# Mutations in a nanobody modeled against a Sphingomonas CopC domain-containing protein

The nanobody covered a patch of β-strands and neighboring loops on its target, a CopC domain-containing protein from Sphingomonas. The strands presented a lysine and several aspartates among threonines and nonpolar residues, while the loops supplied further aspartates and a stretch of methionine, alanine and proline. All structures and binding outcomes were predictions from a computed interface, not measurements.

Target sequence: MRRLILSSAAAMLIAAPAFAHPDLVSSTPAADATVAPTNRVEITFSDKLTAQSVGATLEMVDMPGMRMAAPMKMKAATSVSTDGMTLIATTSKPLPKGTYKLTYHVASADTHGVDGDLAFTVQ

Starting nanobody sequence: QVQLVESGGGLVQAEGSLRLSCLVSGDEDLTGIAGWYRQAPGKQREFVARIGRSGRINYADSVRGRFTISKDNSKKTLYLQMGSLQPEDTAVYYCRLVADFSYWGQGTQVTVSS

The two are predicted to dock like this:
Amino acid sequence: MRRLILSSAAAMLIAAPAFAHPDLVSSTPAADATVAPTNRVEITFSDKLTAQSVGATLEMVDMPGMRMAAPMKMKAATSVSTDGMTLIATTSKPLPKGTYKLTYHVASADTHGVDGDLAFTVQ
Amino acid sequence: QVQLVESGGGLVQAEGSLRLSCLVSGDEDLTGIAGWYRQAPGKQREFVARIGRSGRINYADSVRGRFTISKDNSKKTLYLQMGSLQPEDTAVYYCRLVADFSYWGQGTQVTVSS
């Protein structure tokens, strides 16, 4: 009798992703992107987030034409989208020109928290 | 004060390998976002590989499976192991660190001949 079923079993193995924690799927601005001034940073994850267990710190880490004495912490409000999949950081005004680092902590109901970061440039 | 110095570039034949190193000197370490970028003649600088603070690694699609990024925190050195090199990989390679500030190295030339 034939052994063709072996191929089908191998294909199903690739459909078992890690469910242990939310993974970054995409962001706006994209990591390492240069974008026009924006007041909003969004990170979409592979799993629903627990709104009470999320946080983000947004810092300017380079200012064109100026030496910074310390990173500048930007005042940003954090929230989770209505579908639970996106961490949102917003500022009251568009971010000035510079390089930014967003450091975040997120968790889902079924997992431990996950820390991450991303950087982007506004010009 | 803080400097990033790349080394390990050079001329290599297609299908060859090189290992780039980036030494961080001064008051920073490699716990921030560390990565490699490259700029070919007449093109914009492009992302190659990155290790985030959490240890998450990302590669550009063009190098996935051929390049390996790694770091040694005790030596304050970021590495890029480049295998199966092609002429299209010819570029100046820069290391970058985003920690309290954003830092760039001076670049090291990699030339892949056919």

Residues were numbered sequentially along each chain rather than by an antibody scheme. In each trial, a script mutated the running best, and the variant was compared with it.

## Trial 1: I33G

I33G removed a binder side chain in CDR1 that had rested against target K101, D117 and L118. The model suggested that the mutation left affinity lower than before, and I33 was retained. The variant could not be placed reliably on the target. Glycine probably gave up useful packing against the strands and may also have loosened the loop.

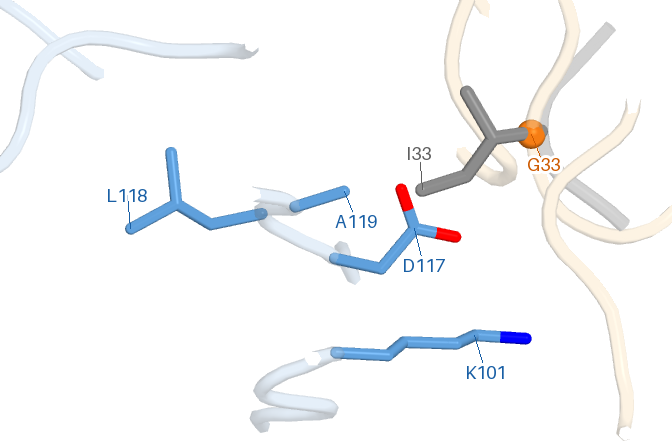
Binder mutation I33G near target K101, D117, L118 and A119, with the old side chain in gray, the new residue in orange and target residues in blue. These views use one predicted model apiece and draw its polar contacts as dashes; the text follows the consensus of the predictions, so the two can differ.

## Trial 2: R50K

Binder R50, in CDR2, had formed a salt bridge with target D32 and was changed to lysine. When evaluated, R50K hurt predicted binding and was discarded. No dependable bound arrangement emerged. Because lysine kept the positive charge, the result hinted that arginine's longer reach or its ability to make paired hydrogen bonds with a carboxylate mattered.

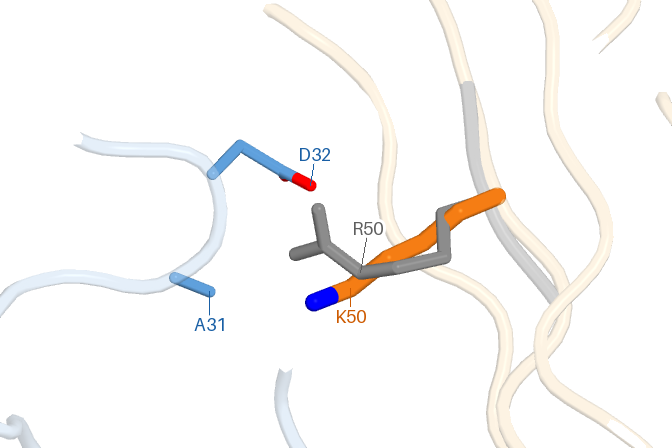
Binder R50K, overlaid on the earlier design's pose, beside target A31 and D32.

## Trial 3: R50L

R50L replaced the same binder arginine, the partner of target D32, with a nonpolar residue. The predicted consequence was weakened binding, so arginine stayed. The position of this variant was also uncertain. Leucine offered neither charge nor side-chain hydrogen bonds, which presumably made it a poor neighbor for the aspartate.

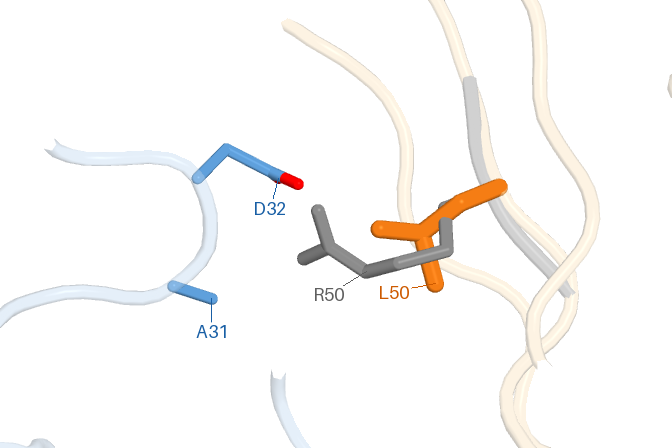
Binder R50L, overlaid on the earlier design's pose, beside target A31 and D32.

## Trial 4: R96A and V98I

Two binder residues in CDR3 were changed by R96A and V98I. R96 had made a second salt bridge to target D32, and V98 had lain against target K101 and A119. With both mutations, computed binding came out weaker than for the running best, and neither was kept. The model settled on no clear complex. Loss of the salt bridge was a plausible cause, but crowding by isoleucine could not be excluded.

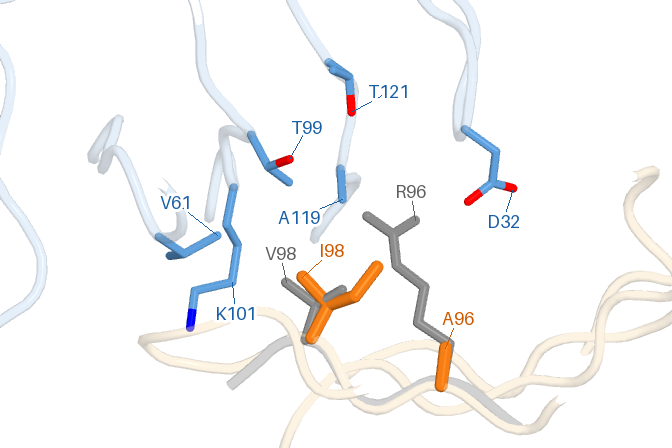
Binder R96A and V98I, overlaid on the earlier design's pose, with target residues including D32, K101 and A119.

## Trial 5: F101W

F101W enlarged a binder ring in CDR3 that had leaned on the target loop at M68, A70 and P71. The model pointed to lower affinity than before, and phenylalanine remained. Contacts for the tryptophan could not be assigned with confidence. Although this nonpolar loop was a reasonable partner for an aromatic residue, the larger indole may have fitted it less well.

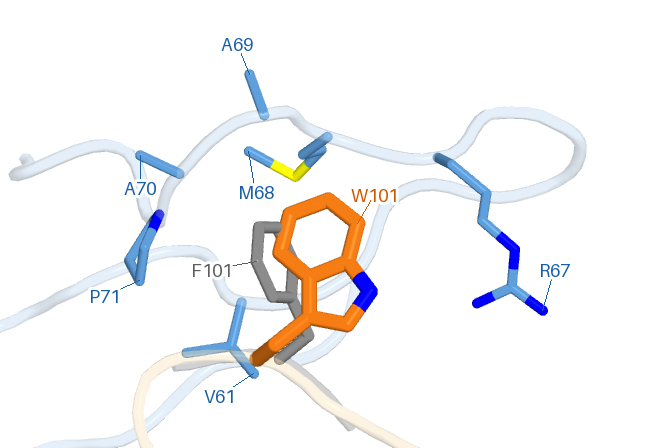
Binder F101W with target V61 and the segment from R67 to P71.

## Trial 6: G32S

Binder G32, in CDR1, had made no consistent contact with the target and was changed to serine. On evaluation, G32S helped predicted binding, and the variant became the running best. The new serine formed a hydrogen bond with target K101, while binder R53 gained packing against target D115 and G116. A small hydroxyl-bearing residue probably supplied a partner for the lysine without crowding the strands.

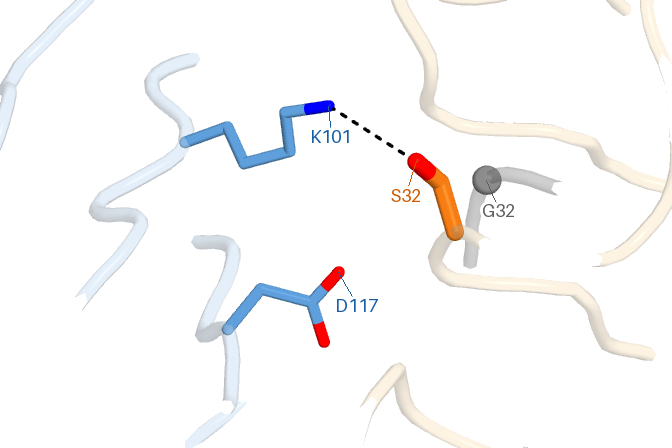
Binder G32S beside target K101 and D117.

## Trial 7: I57P

I57P introduced proline at a binder position in CDR2 where isoleucine had had no lasting contact with the target. The predicted consequence was greatly strengthened binding, and I57P was carried forward with G32S.

Proline likewise made no steady contact. Its binder neighbor R56, however, gave up packing against target L24 and a hydrogen bond to that residue's backbone, and instead met target D23 through packing and a salt bridge. The benefit therefore seemed indirect, perhaps arising because the proline ring restricted CDR2 to a shape that suited the target.

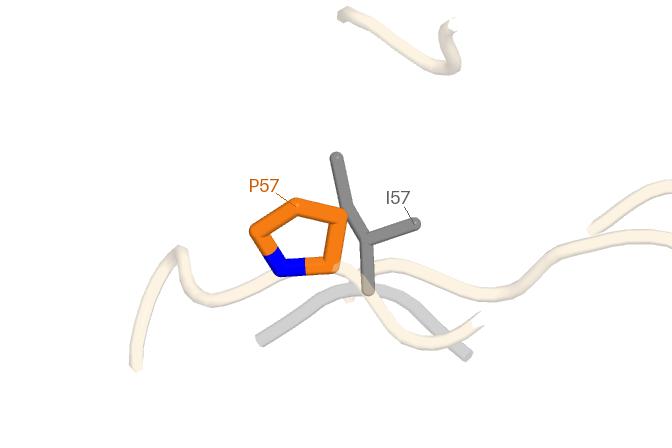
Binder I57P, with no target residue near enough to be drawn.

## Trial 8: R50M and F101V

R50M and F101V altered the binder's CDR2 salt bridge to target D32 and its ring contact with target M68, A70 and P71. With this pair, modeled binding came out far weaker than for the running best, and both were dropped. No trustworthy placement was found. Methionine lacked the charge and valine much of the nonpolar surface, so either or both could have been responsible.

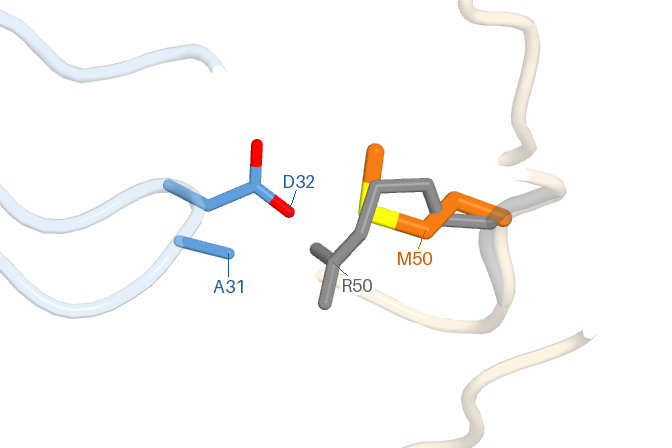
Binder R50M, overlaid on the earlier design's pose, beside target A31 and D32.

## Trial 9: S54P

In the running best, binder S54 in CDR2 shared a backbone-to-backbone hydrogen bond with target D115. The model suggested that S54P left affinity much lower than before, and serine was retained.

Proline only grazed target Y104, V114, D115 and G116. Binder R53 also lost its packing against target T103 and its proximity to target K101, and its backbone hydrogen bond with target D117 now joined the two main chains. Proline, which has no amide hydrogen and a constrained backbone, probably disrupted the pairing with the target strand.

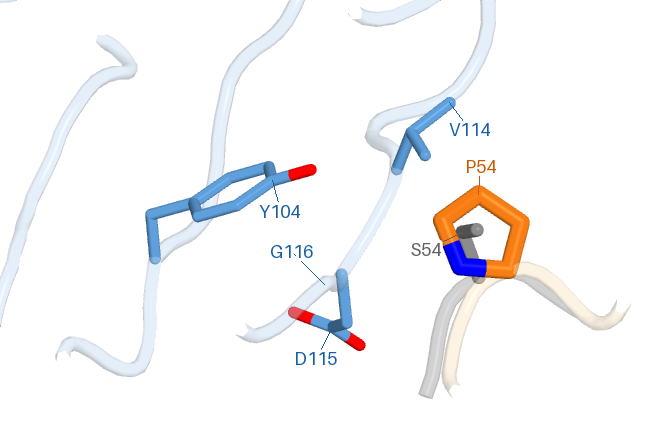
Binder S54P with target Y104, V114, D115 and G116.

## Trial 10: G52S

G52S added a side chain at a binder glycine in CDR2 that had only brushed target D117. The mutation severely hurt computed binding and was not adopted. The bound arrangement was too uncertain to reveal why. There may have been no room for a side chain, or the loop may have relied on backbone angles that favor glycine.

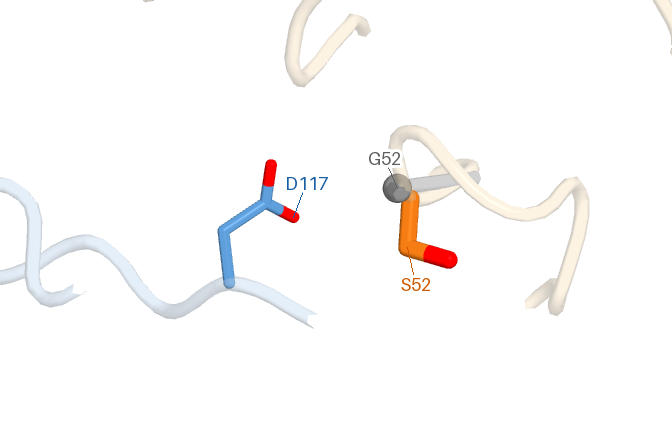
Binder G52S beside target D117.

## Trial 11: A99S and S102L

A99S and S102L changed two binder residues in CDR3. A99 had made a backbone hydrogen bond to target K101, and the main chain of S102 had paired with that of target V61. The expected consequence was strengthened binding, and both mutations joined G32S and I57P in the running best.

Both hydrogen bonds persisted, and binder L102 additionally lay against target D62. Extra packing beside an intact backbone pairing was a plausible explanation, but neither mutation was tried alone, so the gain could be assigned only to the pair.

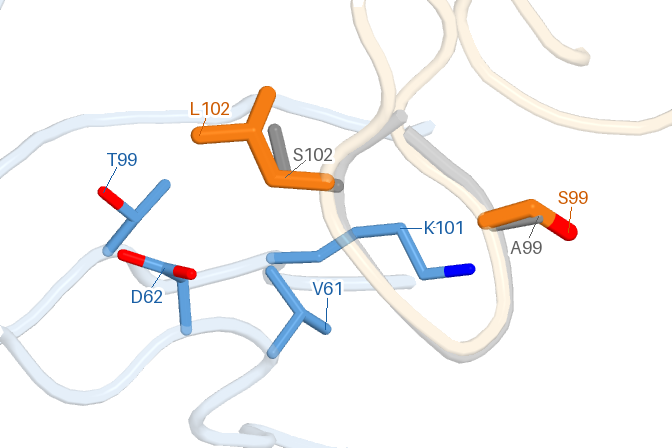
Binder A99S and S102L with target V61, D62, T99 and K101.

## Trial 12: G52S

G52S was next applied to the updated running best, in which binder G52 still made only glancing contact with target D117. Predicted binding came out far weaker, and glycine stayed.

This time the contacts could be examined, and serine made no stable one. Binder S32 lost its hydrogen bond to target K101, and binder R53 lost packing against target T103 and D115, although binder framework residue F47 came to rest on target D32. These changes suggested that even a small side chain here disturbed the seating of nearby residues.

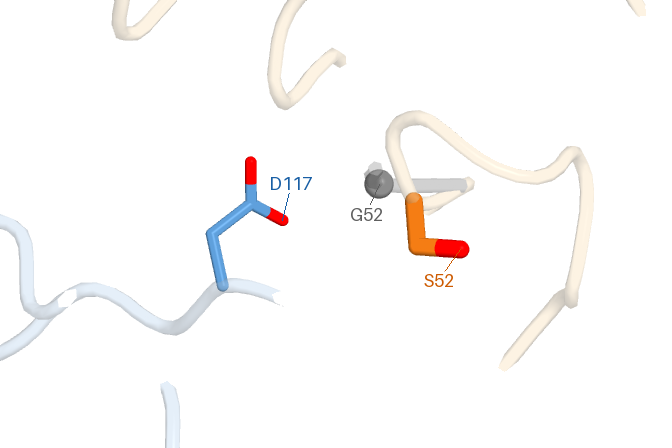
Binder G52S with target D117 alongside.

## Trial 13: R96L

R96L exchanged the binder's CDR3 arginine, salt-bridged to target D32, for leucine. The model indicated much lower affinity than before, and the mutation was rejected. It yielded no reliable complex. Unlike trial 4, this trial isolated position 96, supporting the inference that the target aspartate favored a second positively charged partner alongside binder R50.

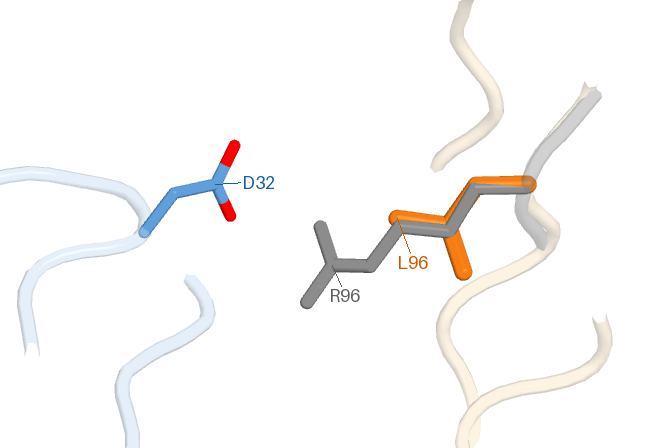
Binder R96L, overlaid on the earlier design's pose, beside target D32.

## Trial 14: S54G and D100S

S54G and D100S were made together. Binder S54 had paired with the backbone of target D115, and binder D100, in CDR3, had rested on target P71. The combination hurt modeled binding and was set aside.

Binder G54 only skimmed target D115 and G116, as did binder S100 with target V61, P71 and K101. Binder S32 and I33 gained hydrogen bonds to target D117, but I33 lost packing against target K101, and binder R53 against target D117. Looser packing apparently outweighed the new bonds, although the share of each mutation remained unknown.

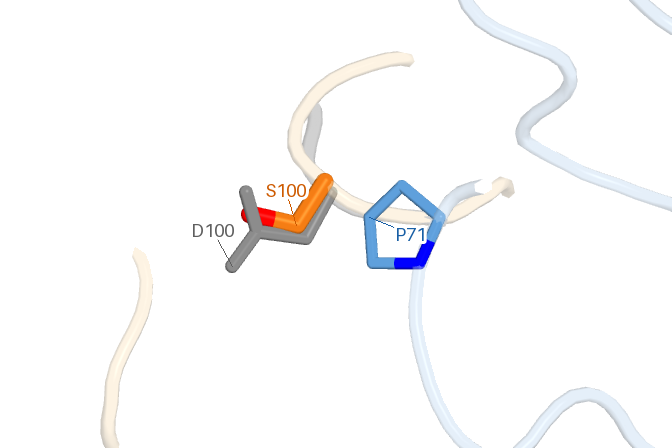
Binder D100S beside target P71.

## Trial 15: R96Y

R96Y put tyrosine in place of the binder arginine that linked CDR3 to target D32. The computed consequence was greatly weakened binding, and R96 was kept. The variant had no well-defined position on the target. Together with the alanine and leucine variants, this suggested that neutral residues could not replace the salt bridge, even when large and capable of hydrogen bonding.

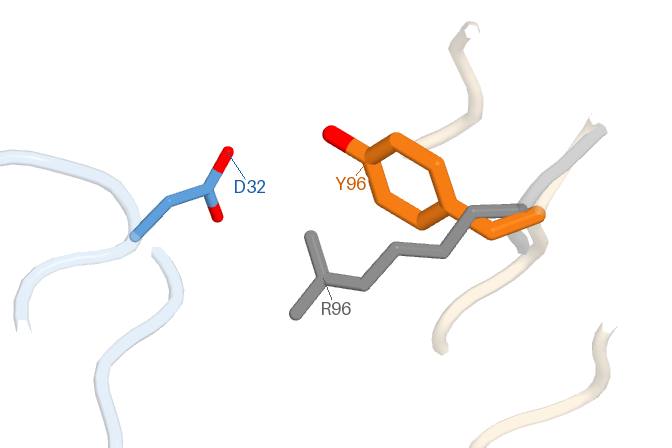
Binder R96Y, overlaid on the earlier design's pose, beside target D32.

## Trial 16: S99H

Binder S99, which made a backbone hydrogen bond to target K101, was changed to histidine. With S99H, predicted binding came out weaker than for the running best, so serine remained. Histidine preserved that bond, and binder S32 gained one to target D117. The contacts thus did not explain the loss, though the position may have preferred small residues such as alanine and serine.

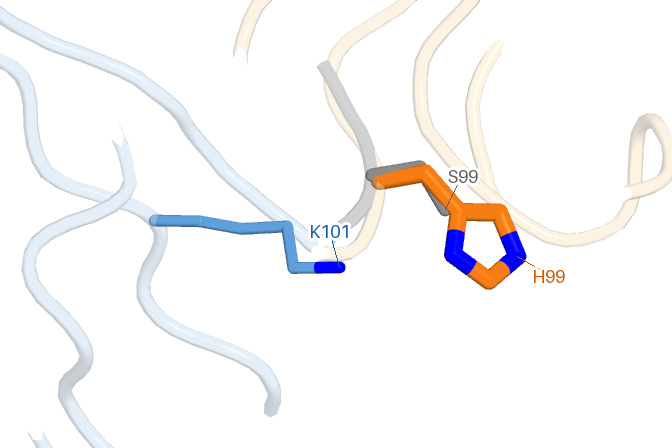
Binder S99H beside target K101.

## Trial 17: R56S

R56S shortened a binder side chain in CDR2 whose only steady contact by this stage was packing against target D23. The model suggested that affinity stayed about where it was, and the running best was left unchanged. Serine made no persistent contact. The arginine's packing therefore appeared dispensable, which also cautioned against attributing the effect of I57P solely to the repositioning of binder R56.

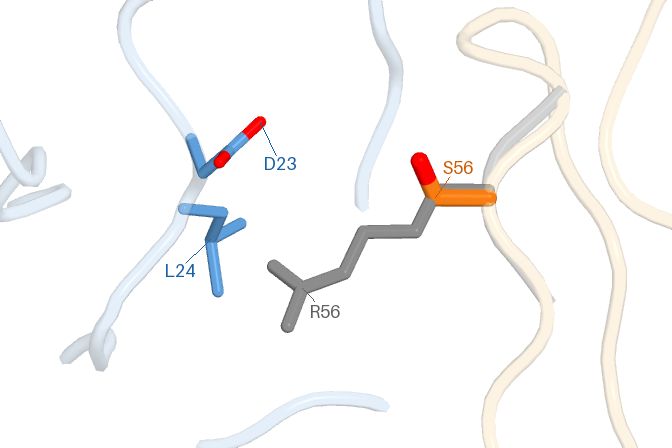
Binder R56S with target D23 and L24.

## The design carrying G32S, I57P, A99S and S102L

The overall best design combined G32S, I57P, A99S and S102L. It was predicted to bind far better than the starting nanobody, and its interface was modeled with confidence.

Final nanobody sequence: QVQLVESGGGLVQAEGSLRLSCLVSGDEDLTSIAGWYRQAPGKQREFVARIGRSGRPNYADSVRGRFTISKDNSKKTLYLQMGSLQPEDTAVYYCRLVSDFLYWGQGTQVTVSS

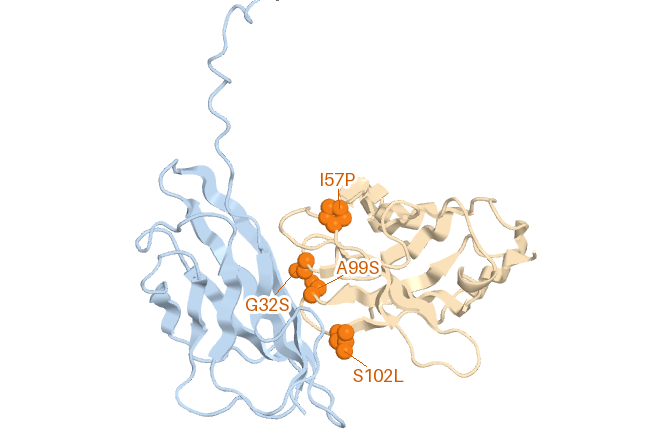
The whole final complex, with the target in pale blue, the binder in pale orange and side chains that differ from the start as orange spheres.

The predictions favored a binder that met target D32 with two arginines, R50 and R96, accompanied by a hydrogen bond from framework Y37. Around target K101, they favored aliphatic packing from binder I33 and V98, a small hydrogen-bonding residue at binder position 32 and a small one at 99. Binder F101 suited the nonpolar target loop from M68 to P71 better than tryptophan did. Binder L102, favored jointly with S99, added packing against target D62 while keeping its backbone bond to target V61.

In CDR2, the predictions appeared to reward backbone shape: glycine at binder position 52, serine at 54 paired with target D115, and proline at 57, with R53 salt-bridged to target D117. Binder position 56 tolerated serine. They argued against replacing either arginine at target D32, even with lysine at position 50, and against stripping the side chain from binder position 33, adding bulk at 52, placing histidine at 99 or tryptophan at 101, and putting proline at 54, where the binder's backbone itself bonded to the target.